# Antibody Fv variants against a CheW-like domain-containing protein

Target, a CheW-like domain-containing protein: MIDDKEEISTLVELESFLTLVENGGLGLENVAGIALAVHNSSGRPFVAVLDDNHQLLLGRWVTQEVFENGKDLVRVGPKQRH

Starting heavy (HC) and light (LC) chains, each numbered sequentially: VH: QVQLQESGPGLVKPSETLSLTCTVSGFSGQPLVIHWVRQAPGKGLEWLGVINTDGDTKYNTPFTSRLTISVDTSKNQFSLKLSSVTAADTAVYYCARLRVGNGHHWGQGTLVTVSS VL: EIVLTQSPDFQSVTPKEKVTITCRASQSVNKALHWYQQKPDQSPKLLIKHASTLQSGIPSRFSGSGSGTDFTLTINSLEAEDAATYYCQQIYELPYTFGQGTKLEIK

Co-folded model of the target and the binder:
Amino acid sequence: MIDDKEEISTLVELESFLTLVENGGLGLENVAGIALAVHNSSGRPFVAVLDDNHQLLLGRWVTQEVFENGKDLVRVGPKQRH
Amino acid sequence: QVQLQESGPGLVKPSETLSLTCTVSGFSGQPLVIHWVRQAPGKGLEWLGVINTDGDTKYNTPFTSRLTISVDTSKNQFSLKLSSVTAADTAVYYCARLRVGNGHHWGQGTLVTVSS
Amino acid sequence: EIVLTQSPDFQSVTPKEKVTITCRASQSVNKALHWYQQKPDQSPKLLIKHASTLQSGIPSRFSGSGSGTDFTLTINSLEAEDAATYYCQQIYELPYTFGQGTKLEIK
Repeated sequence: MIDDKEEISTLVELESFLTLVENGGLGLENVAGIALAVHNSSGRPFVAVLDDNHQLLLGRWVTQEVFENGKDLVRVGPKQRH
Repeated sequence: QVQLQESGPGLVKPSETLSLTCTVSGFSGQPLVIHWVRQAPGKGLEWLGVINTDGDTKYNTPFTSRLTISVDTSKNQFSLKLSSVTAADTAVYYCARLRVGNGHHWGQGTLVTVSS
Repeated sequence: EIVLTQSPDFQSVTPKEKVTITCRASQSVNKALHWYQQKPDQSPKLLIKHASTLQSGIPSRFSGSGSGTDFTLTINSLEAEDAATYYCQQIYELPYTFGQGTKLEIK
């Protein structure tokens, strides 16, 4: 489900969201990855929190600017391993 | 490895502007998000604000009228300016990366003393 | 904004004893809470991330627990080098905030 909250509109906000997810701030279980994606029916960009079966646990709408400029920030975060 | 180093004048007179620089090494062209935190002598830690390499900022509410955080990407430098300082602004100032997933790291800090 | 209240503010402890430090948040932060150790003239050192995960290189005598509003840092067998000030930090939302600190001294 993609959250109806206000769009993430800056890379600072995006990093805050990524930090929240990585530190269990959303209470999500089995987080395996985070990616930037486009919602098929609306065409709107969002950041997707995914489980290890590639199922969407949670999404947040982002602005087009964040979608285009945030890929390296997201890629570094979801790829961090122990 | 990314490294963070704060620098500044050490002594600032009351009512003047405190000006600090955080120099980031070990990075090349990637987006960075840098937080500023301070600590008055013998006191706790206080989050001041955050900036990314595109210059987007967010400030802690008490500082919104006095604080400016900026970036010069050509020099890999982040700057903090705090105007109209008083003795209450005497502190060690840190720049830091606070996201654990991509390298949690604090600078060594720099002491700024506000005194006549 | 989220206020973090630590207890106690100060504790003088005999080596080898167990120390418990608490942190209470004014609203739920789920597990988005860190613990730091800070020694004089040093920057803060991350001990515990996500409420309970030990940071790499930190001795196993340190542990963290809790979720929501109530969190605990435990040092199971205190050593002399553990004399420091300890801070909790929420990373649930901006502005990030810290507890006021707990200073531990060794008798």

All structures and outcomes here are computational predictions, scored at the interface rather than measured.

## CDR-L3 and CDR-H3

The first candidate changes LC Ile91 to Leu in CDR-L3, and predicted affinity rises. Isoleucine rests against target Thr19 and Asn23. Leucine keeps only Thr19, while LC Ala32 takes up packing on target Asn23. Farther away, HC Val33 reaches target Leu73, and HC Asp54 approaches the similarly charged target Glu65. Moving the side chain's branch point may let neighbouring residues settle against the helix. Leu91 enters the working design.

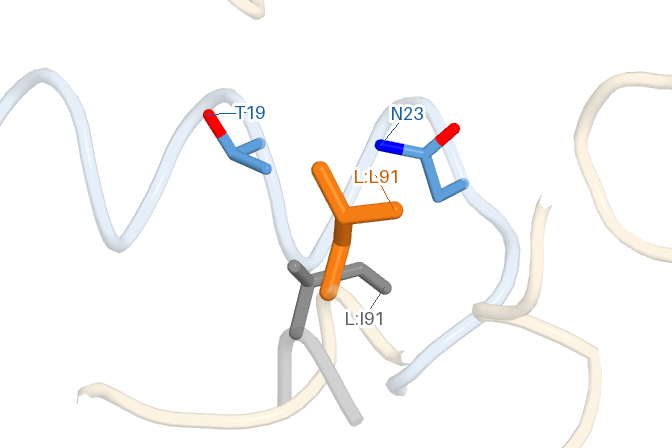
LC Ile91 to Leu beside target Thr19 and Asn23, with the old side chain gray, the new one orange and target residues blue. Here and below, any dashes link polar atoms that lie close in one sampled model; the text counts only contacts that most of the models share.

With HC Arg99 to Gln in CDR-H3, predicted affinity falls sharply. Arginine lies along target Glu15, Leu18 and Glu22, forms salt bridges with the glutamates, and hydrogen bonds to the backbone of target Leu73. The glutamine variant cannot be placed reliably. A shorter, neutral side chain probably cannot serve this acidic patch.

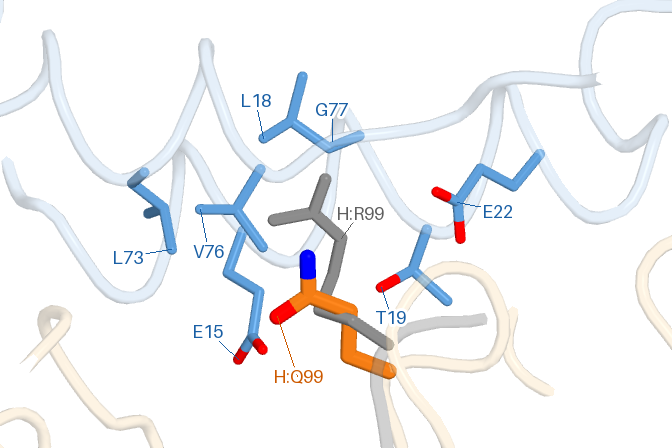
HC Arg99 to Gln, with target Glu15, Leu18, Glu22 and Leu73.

Changing HC Asn102 to Ser, in the same loop, leaves predicted affinity about level. Asparagine only grazes target Arg75, and serine is similarly peripheral to target Glu15 and Val76. Packing elsewhere is both gained and lost. This side chain appears to contribute little, and the working design keeps Asn102.

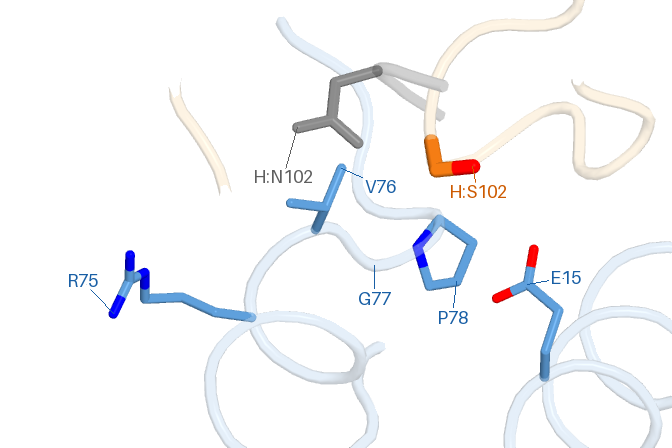
HC Asn102 to Ser, near target Glu15, Arg75 and Val76.

LC Tyr92 to Asn, in CDR-L3, is far inferior by the score. The tyrosine lies against target Leu20 in the helix and Gly25 in the following loop. With asparagine, no dependable bound arrangement emerges, which suggests that a small polar group cannot replace the broad aromatic surface.

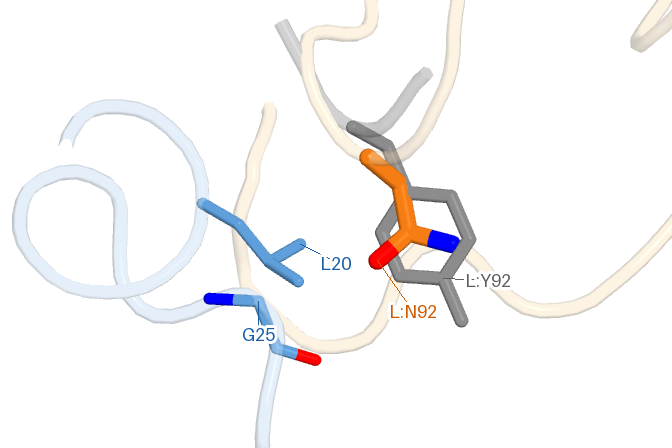
LC Tyr92 to Asn, with target Leu20 and Gly25.

The next candidate carries HC Arg99 to Lys, and predicted affinity falls steeply. Lysine retains the positive charge, yet the model finds no convincing placement for the complex. Charge alone therefore seems insufficient. Arginine's longer reach and flat guanidinium group may be what link target Glu15 and Glu22 with the Leu73 backbone.

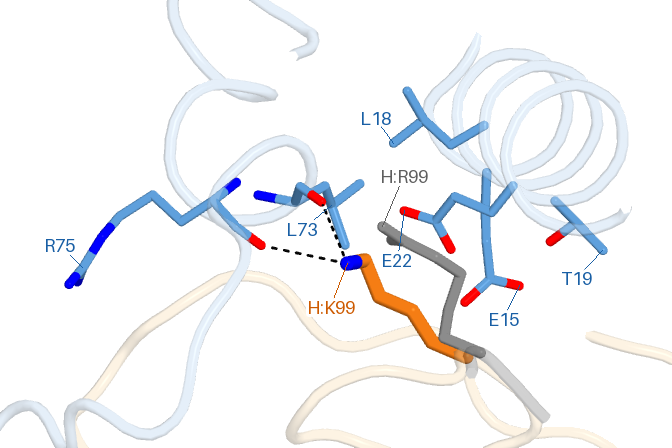
HC Arg99 to Lys, among target Glu15, Leu18, Glu22 and Leu73.

HC Val100 to Ile, next door in CDR-H3, is superior by the score. Valine merely skims target Glu22 and Asn23, whereas isoleucine hydrogen bonds to Glu22 through its backbone. HC Pro31 gains packing on target Leu73, HC Asp54 meets target Leu11, and HC Asp56 hydrogen bonds to target Thr10, although HC Val33 and Asn52 lose some packing. The larger side chain may act indirectly, by adjusting how the loop sits. Ile100 is carried forward.

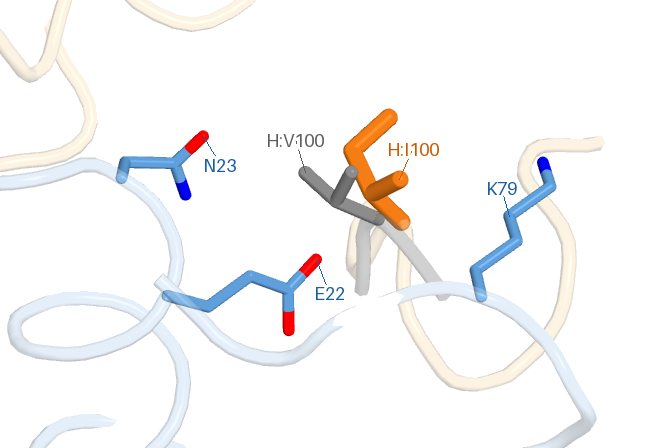
HC Val100 to Ile, near target Glu22, Asn23 and Lys79.

## The light-chain loops

Predicted affinity falls with LC Asn30 to Asp in CDR-L1. Asparagine touches target Gly25 and hydrogen bonds to its backbone. Aspartate keeps the packing but bonds to the backbone of target Leu26 instead. LC Tyr92 loses target Gly25, while LC Tyr96 gains a hydrogen bond to target Ser16. Unlike an amide, a carboxylate cannot donate a hydrogen bond, which may force a poorer fit to this loop.

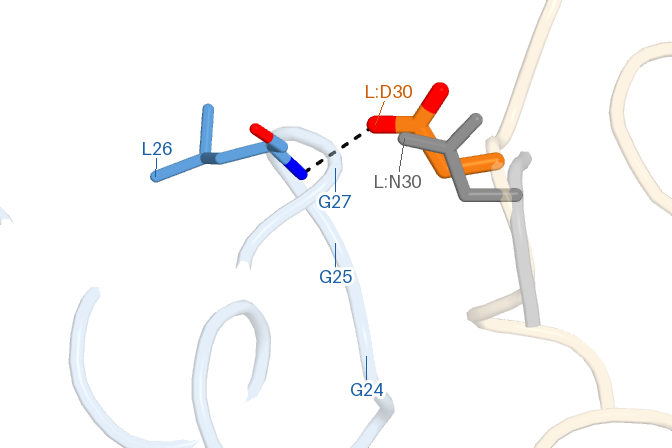
LC Asn30 to Asp, beside target Gly24, Gly25, Leu26 and Gly27.

A candidate with LC Tyr92 to Phe is inferior by the score. The ring still covers target Leu20 and Gly25, but the binder shifts, and distant HC Asp56 loses its hydrogen bond to target Thr10 and its hold on Val12. The hydroxyl may help set the overall orientation, though the local contacts do not show how.

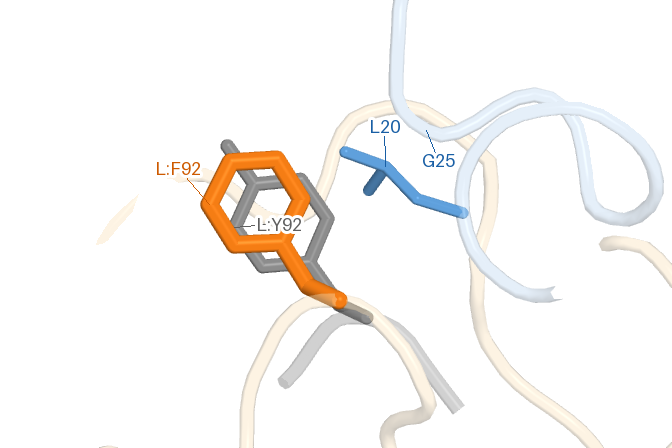
LC Tyr92 to Phe, with target Leu20 and Gly25.

The CDR-L3 mutation LC Leu94 to Val makes predicted affinity fall. Leucine brushes target Val12 and Ser16, and the shorter valine brushes only Ser16. Elsewhere, LC His34 gains a hydrogen bond to target Asn23, but LC Tyr96 leaves target Thr19 and the CDR-H2 contacts rearrange. Leucine's reach may matter, although such faint contacts do not clearly explain the loss.

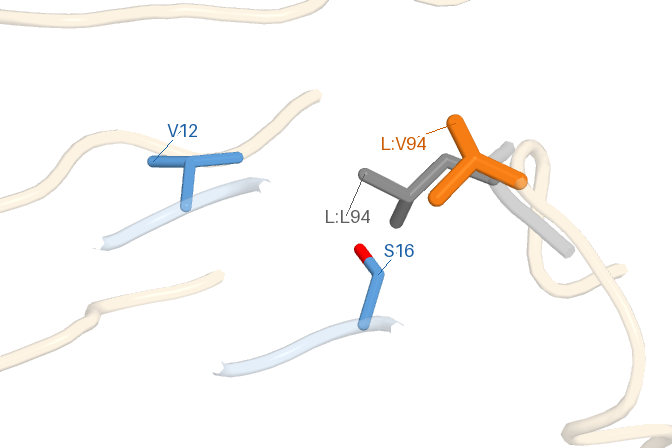
LC Leu94 to Val, near target Val12 and Ser16.

## The ends of the target's Leu11–Asn23 helix

HC Asn52 to Trp, in CDR-H2, proves far inferior by the score. Asparagine sits against target Leu11 at the start of the helix. The tryptophan variant has no trustworthy modelled position, plausibly because its bulky indole does not fit so close to the target backbone.

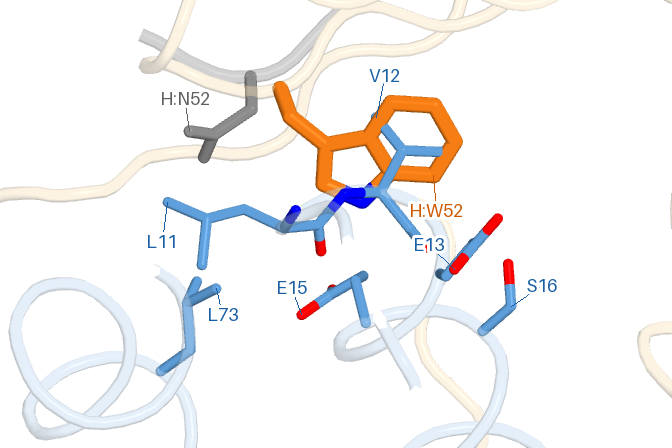
HC Asn52 to Trp, overlaid on the working design's pose, with target Leu11, Val12, Glu15 and Leu73.

With LC Asn30 to Leu, predicted affinity falls a long way. Leucine contacts target Gly25 and Leu26 but cannot form the hydrogen bond to the Gly25 backbone. LC Ala32 also loses its backbone bond with target Asn23, and LC Tyr92 again loses target Gly25. Taken with the aspartate result, this suggests that the glycine-rich loop needs a precise polar partner more than added hydrophobic surface.

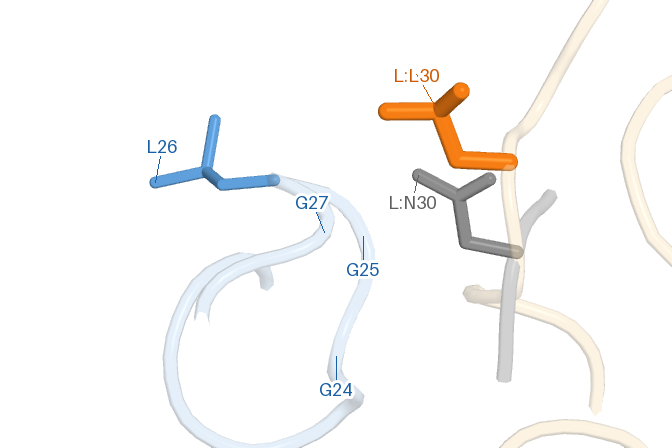
LC Asn30 to Leu, beside target Gly24, Gly25, Leu26 and Gly27.

HC Gly101 to Thr, in CDR-H3, is comparable to the working design by the score. Threonine preserves the backbone hydrogen bond to target Glu22, adds one from its side chain, and touches target Val76. However, HC Asp56 loses its hydrogen bonds to target Thr10 and Val12, so gains and losses may cancel. Gly101 stays.

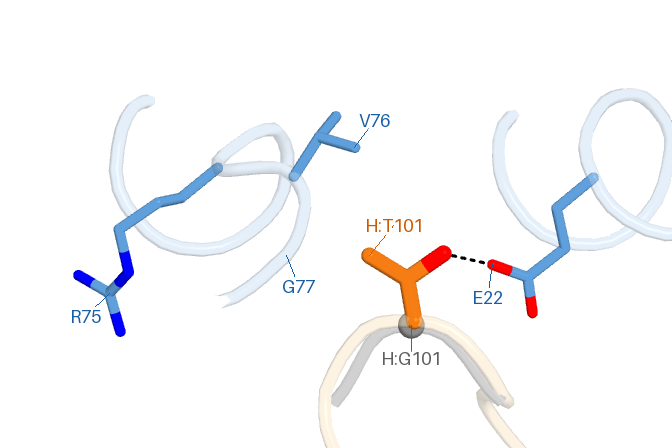
HC Gly101 to Thr, with target Glu22, Arg75 and Val76.

For HC Asn52 to Asp, predicted affinity rises sharply. Where asparagine only leans on target Leu11, aspartate fits against both Leu11 and Val12 and hydrogen bonds to their backbones. The first turn of a helix exposes backbone NH groups and carries partial positive charge, so a compact carboxylate probably caps it. LC His50 also gains a hydrogen bond to target Asn23, while HC Asp54 and Asp56 give up contacts near the helix start. Asp52 joins the working design.

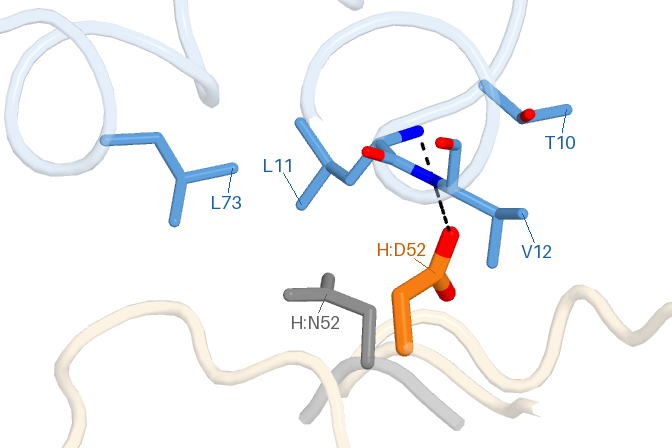
HC Asn52 to Asp, with target Thr10, Leu11 and Val12.

## CDR-H3 and CDR-H1

Removing a side chain with HC Arg99 to Gly gives a candidate that is inferior by the score. The salt bridge to target Glu22, the packing along the helix and the bond to the target Leu73 backbone disappear. Glycine scarcely reaches the target, though HC Ile100 moves onto target Leu18. The penalty is milder than with glutamine or lysine, but the working design now includes HC Ile100 and Asp52, which may cushion the loss.

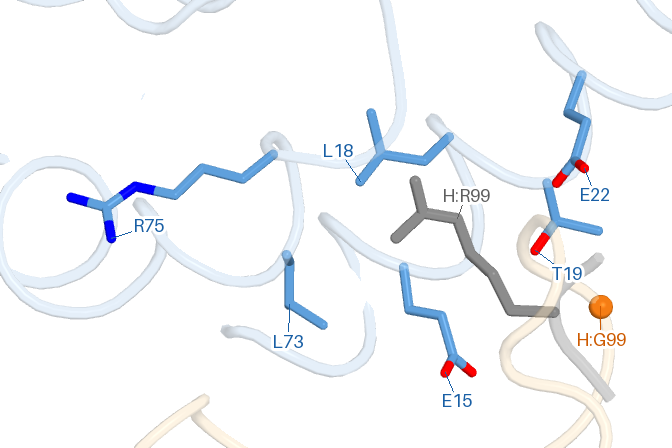
HC Arg99 to Gly, among target Glu15, Leu18, Glu22 and Leu73.

In CDR-H1, HC Pro31 to Lys leaves predicted affinity essentially unchanged. Proline rests on target Asp72 and Leu73. Lysine instead lies against target Leu11 and Asn69 and bonds to Asp72 through its own backbone, without forming a salt bridge. HC Gln30 takes over packing on target Asp72, and LC His50 loses its hydrogen bond to target Asn23. The exchange looks even, and Pro31 is retained.

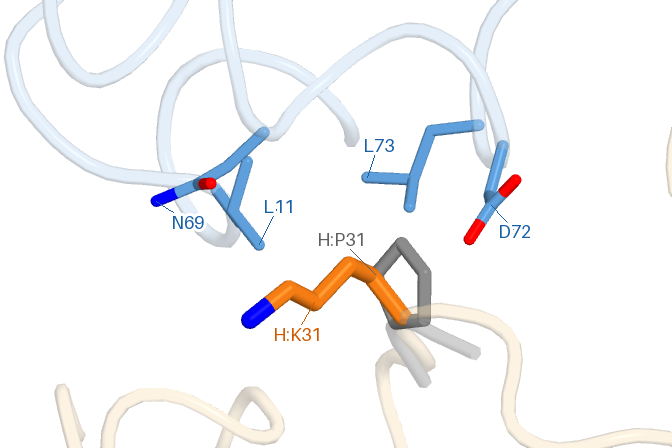
HC Pro31 to Lys, with target Leu11, Asn69, Asp72 and Leu73.

## The whole interface

The best design combines LC Ile91 to Leu, HC Val100 to Ile and HC Asn52 to Asp. It is far superior to the start by the score, and its interface is predicted with confidence.

Final sequences: VH: QVQLQESGPGLVKPSETLSLTCTVSGFSGQPLVIHWVRQAPGKGLEWLGVIDTDGDTKYNTPFTSRLTISVDTSKNQFSLKLSSVTAADTAVYYCARLRIGNGHHWGQGTLVTVSS VL: EIVLTQSPDFQSVTPKEKVTITCRASQSVNKALHWYQQKPDQSPKLLIKHASTLQSGIPSRFSGSGSGTDFTLTINSLEAEDAATYYCQQLYELPYTFGQGTKLEIK

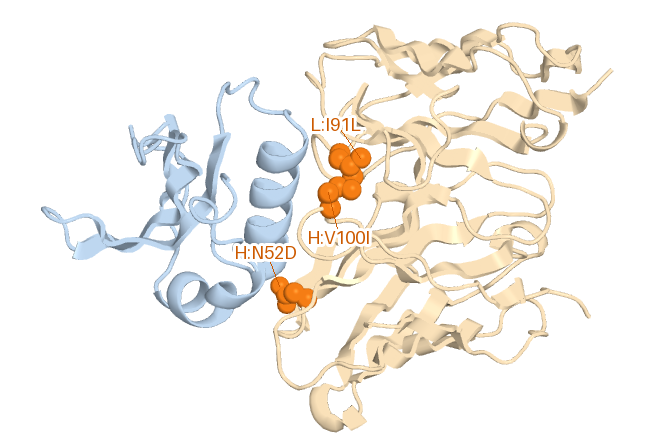
The final complex, with the target pale blue, the binder pale orange and side chains that differ from the start as orange spheres.

The predictions favor a binder that follows the target helix from its first turn into the glycine-rich loop beyond. At the start, they favor aspartate at HC 52 against the backbone of target Leu11 and Val12. Along the acidic face, they favor arginine at HC 99, joining target Glu22 to the Leu73 backbone. At the far end, they favor an amide at LC 30 for target Gly25 and tyrosine at LC 92 over target Leu20, supported by backbone bonds from LC Lys31 and Ala32.

Aliphatic shape refines the modelled fit, with leucine preferred at LC 91 and LC 94 and isoleucine at HC 100. The mutations tried at HC 31, 101 and 102 make little difference, even when they add contacts. The predictions argue against bulk at HC 52, replacing HC Arg99 even with lysine, giving up the LC Asn30 amide, and trimming LC Tyr92 or Leu94.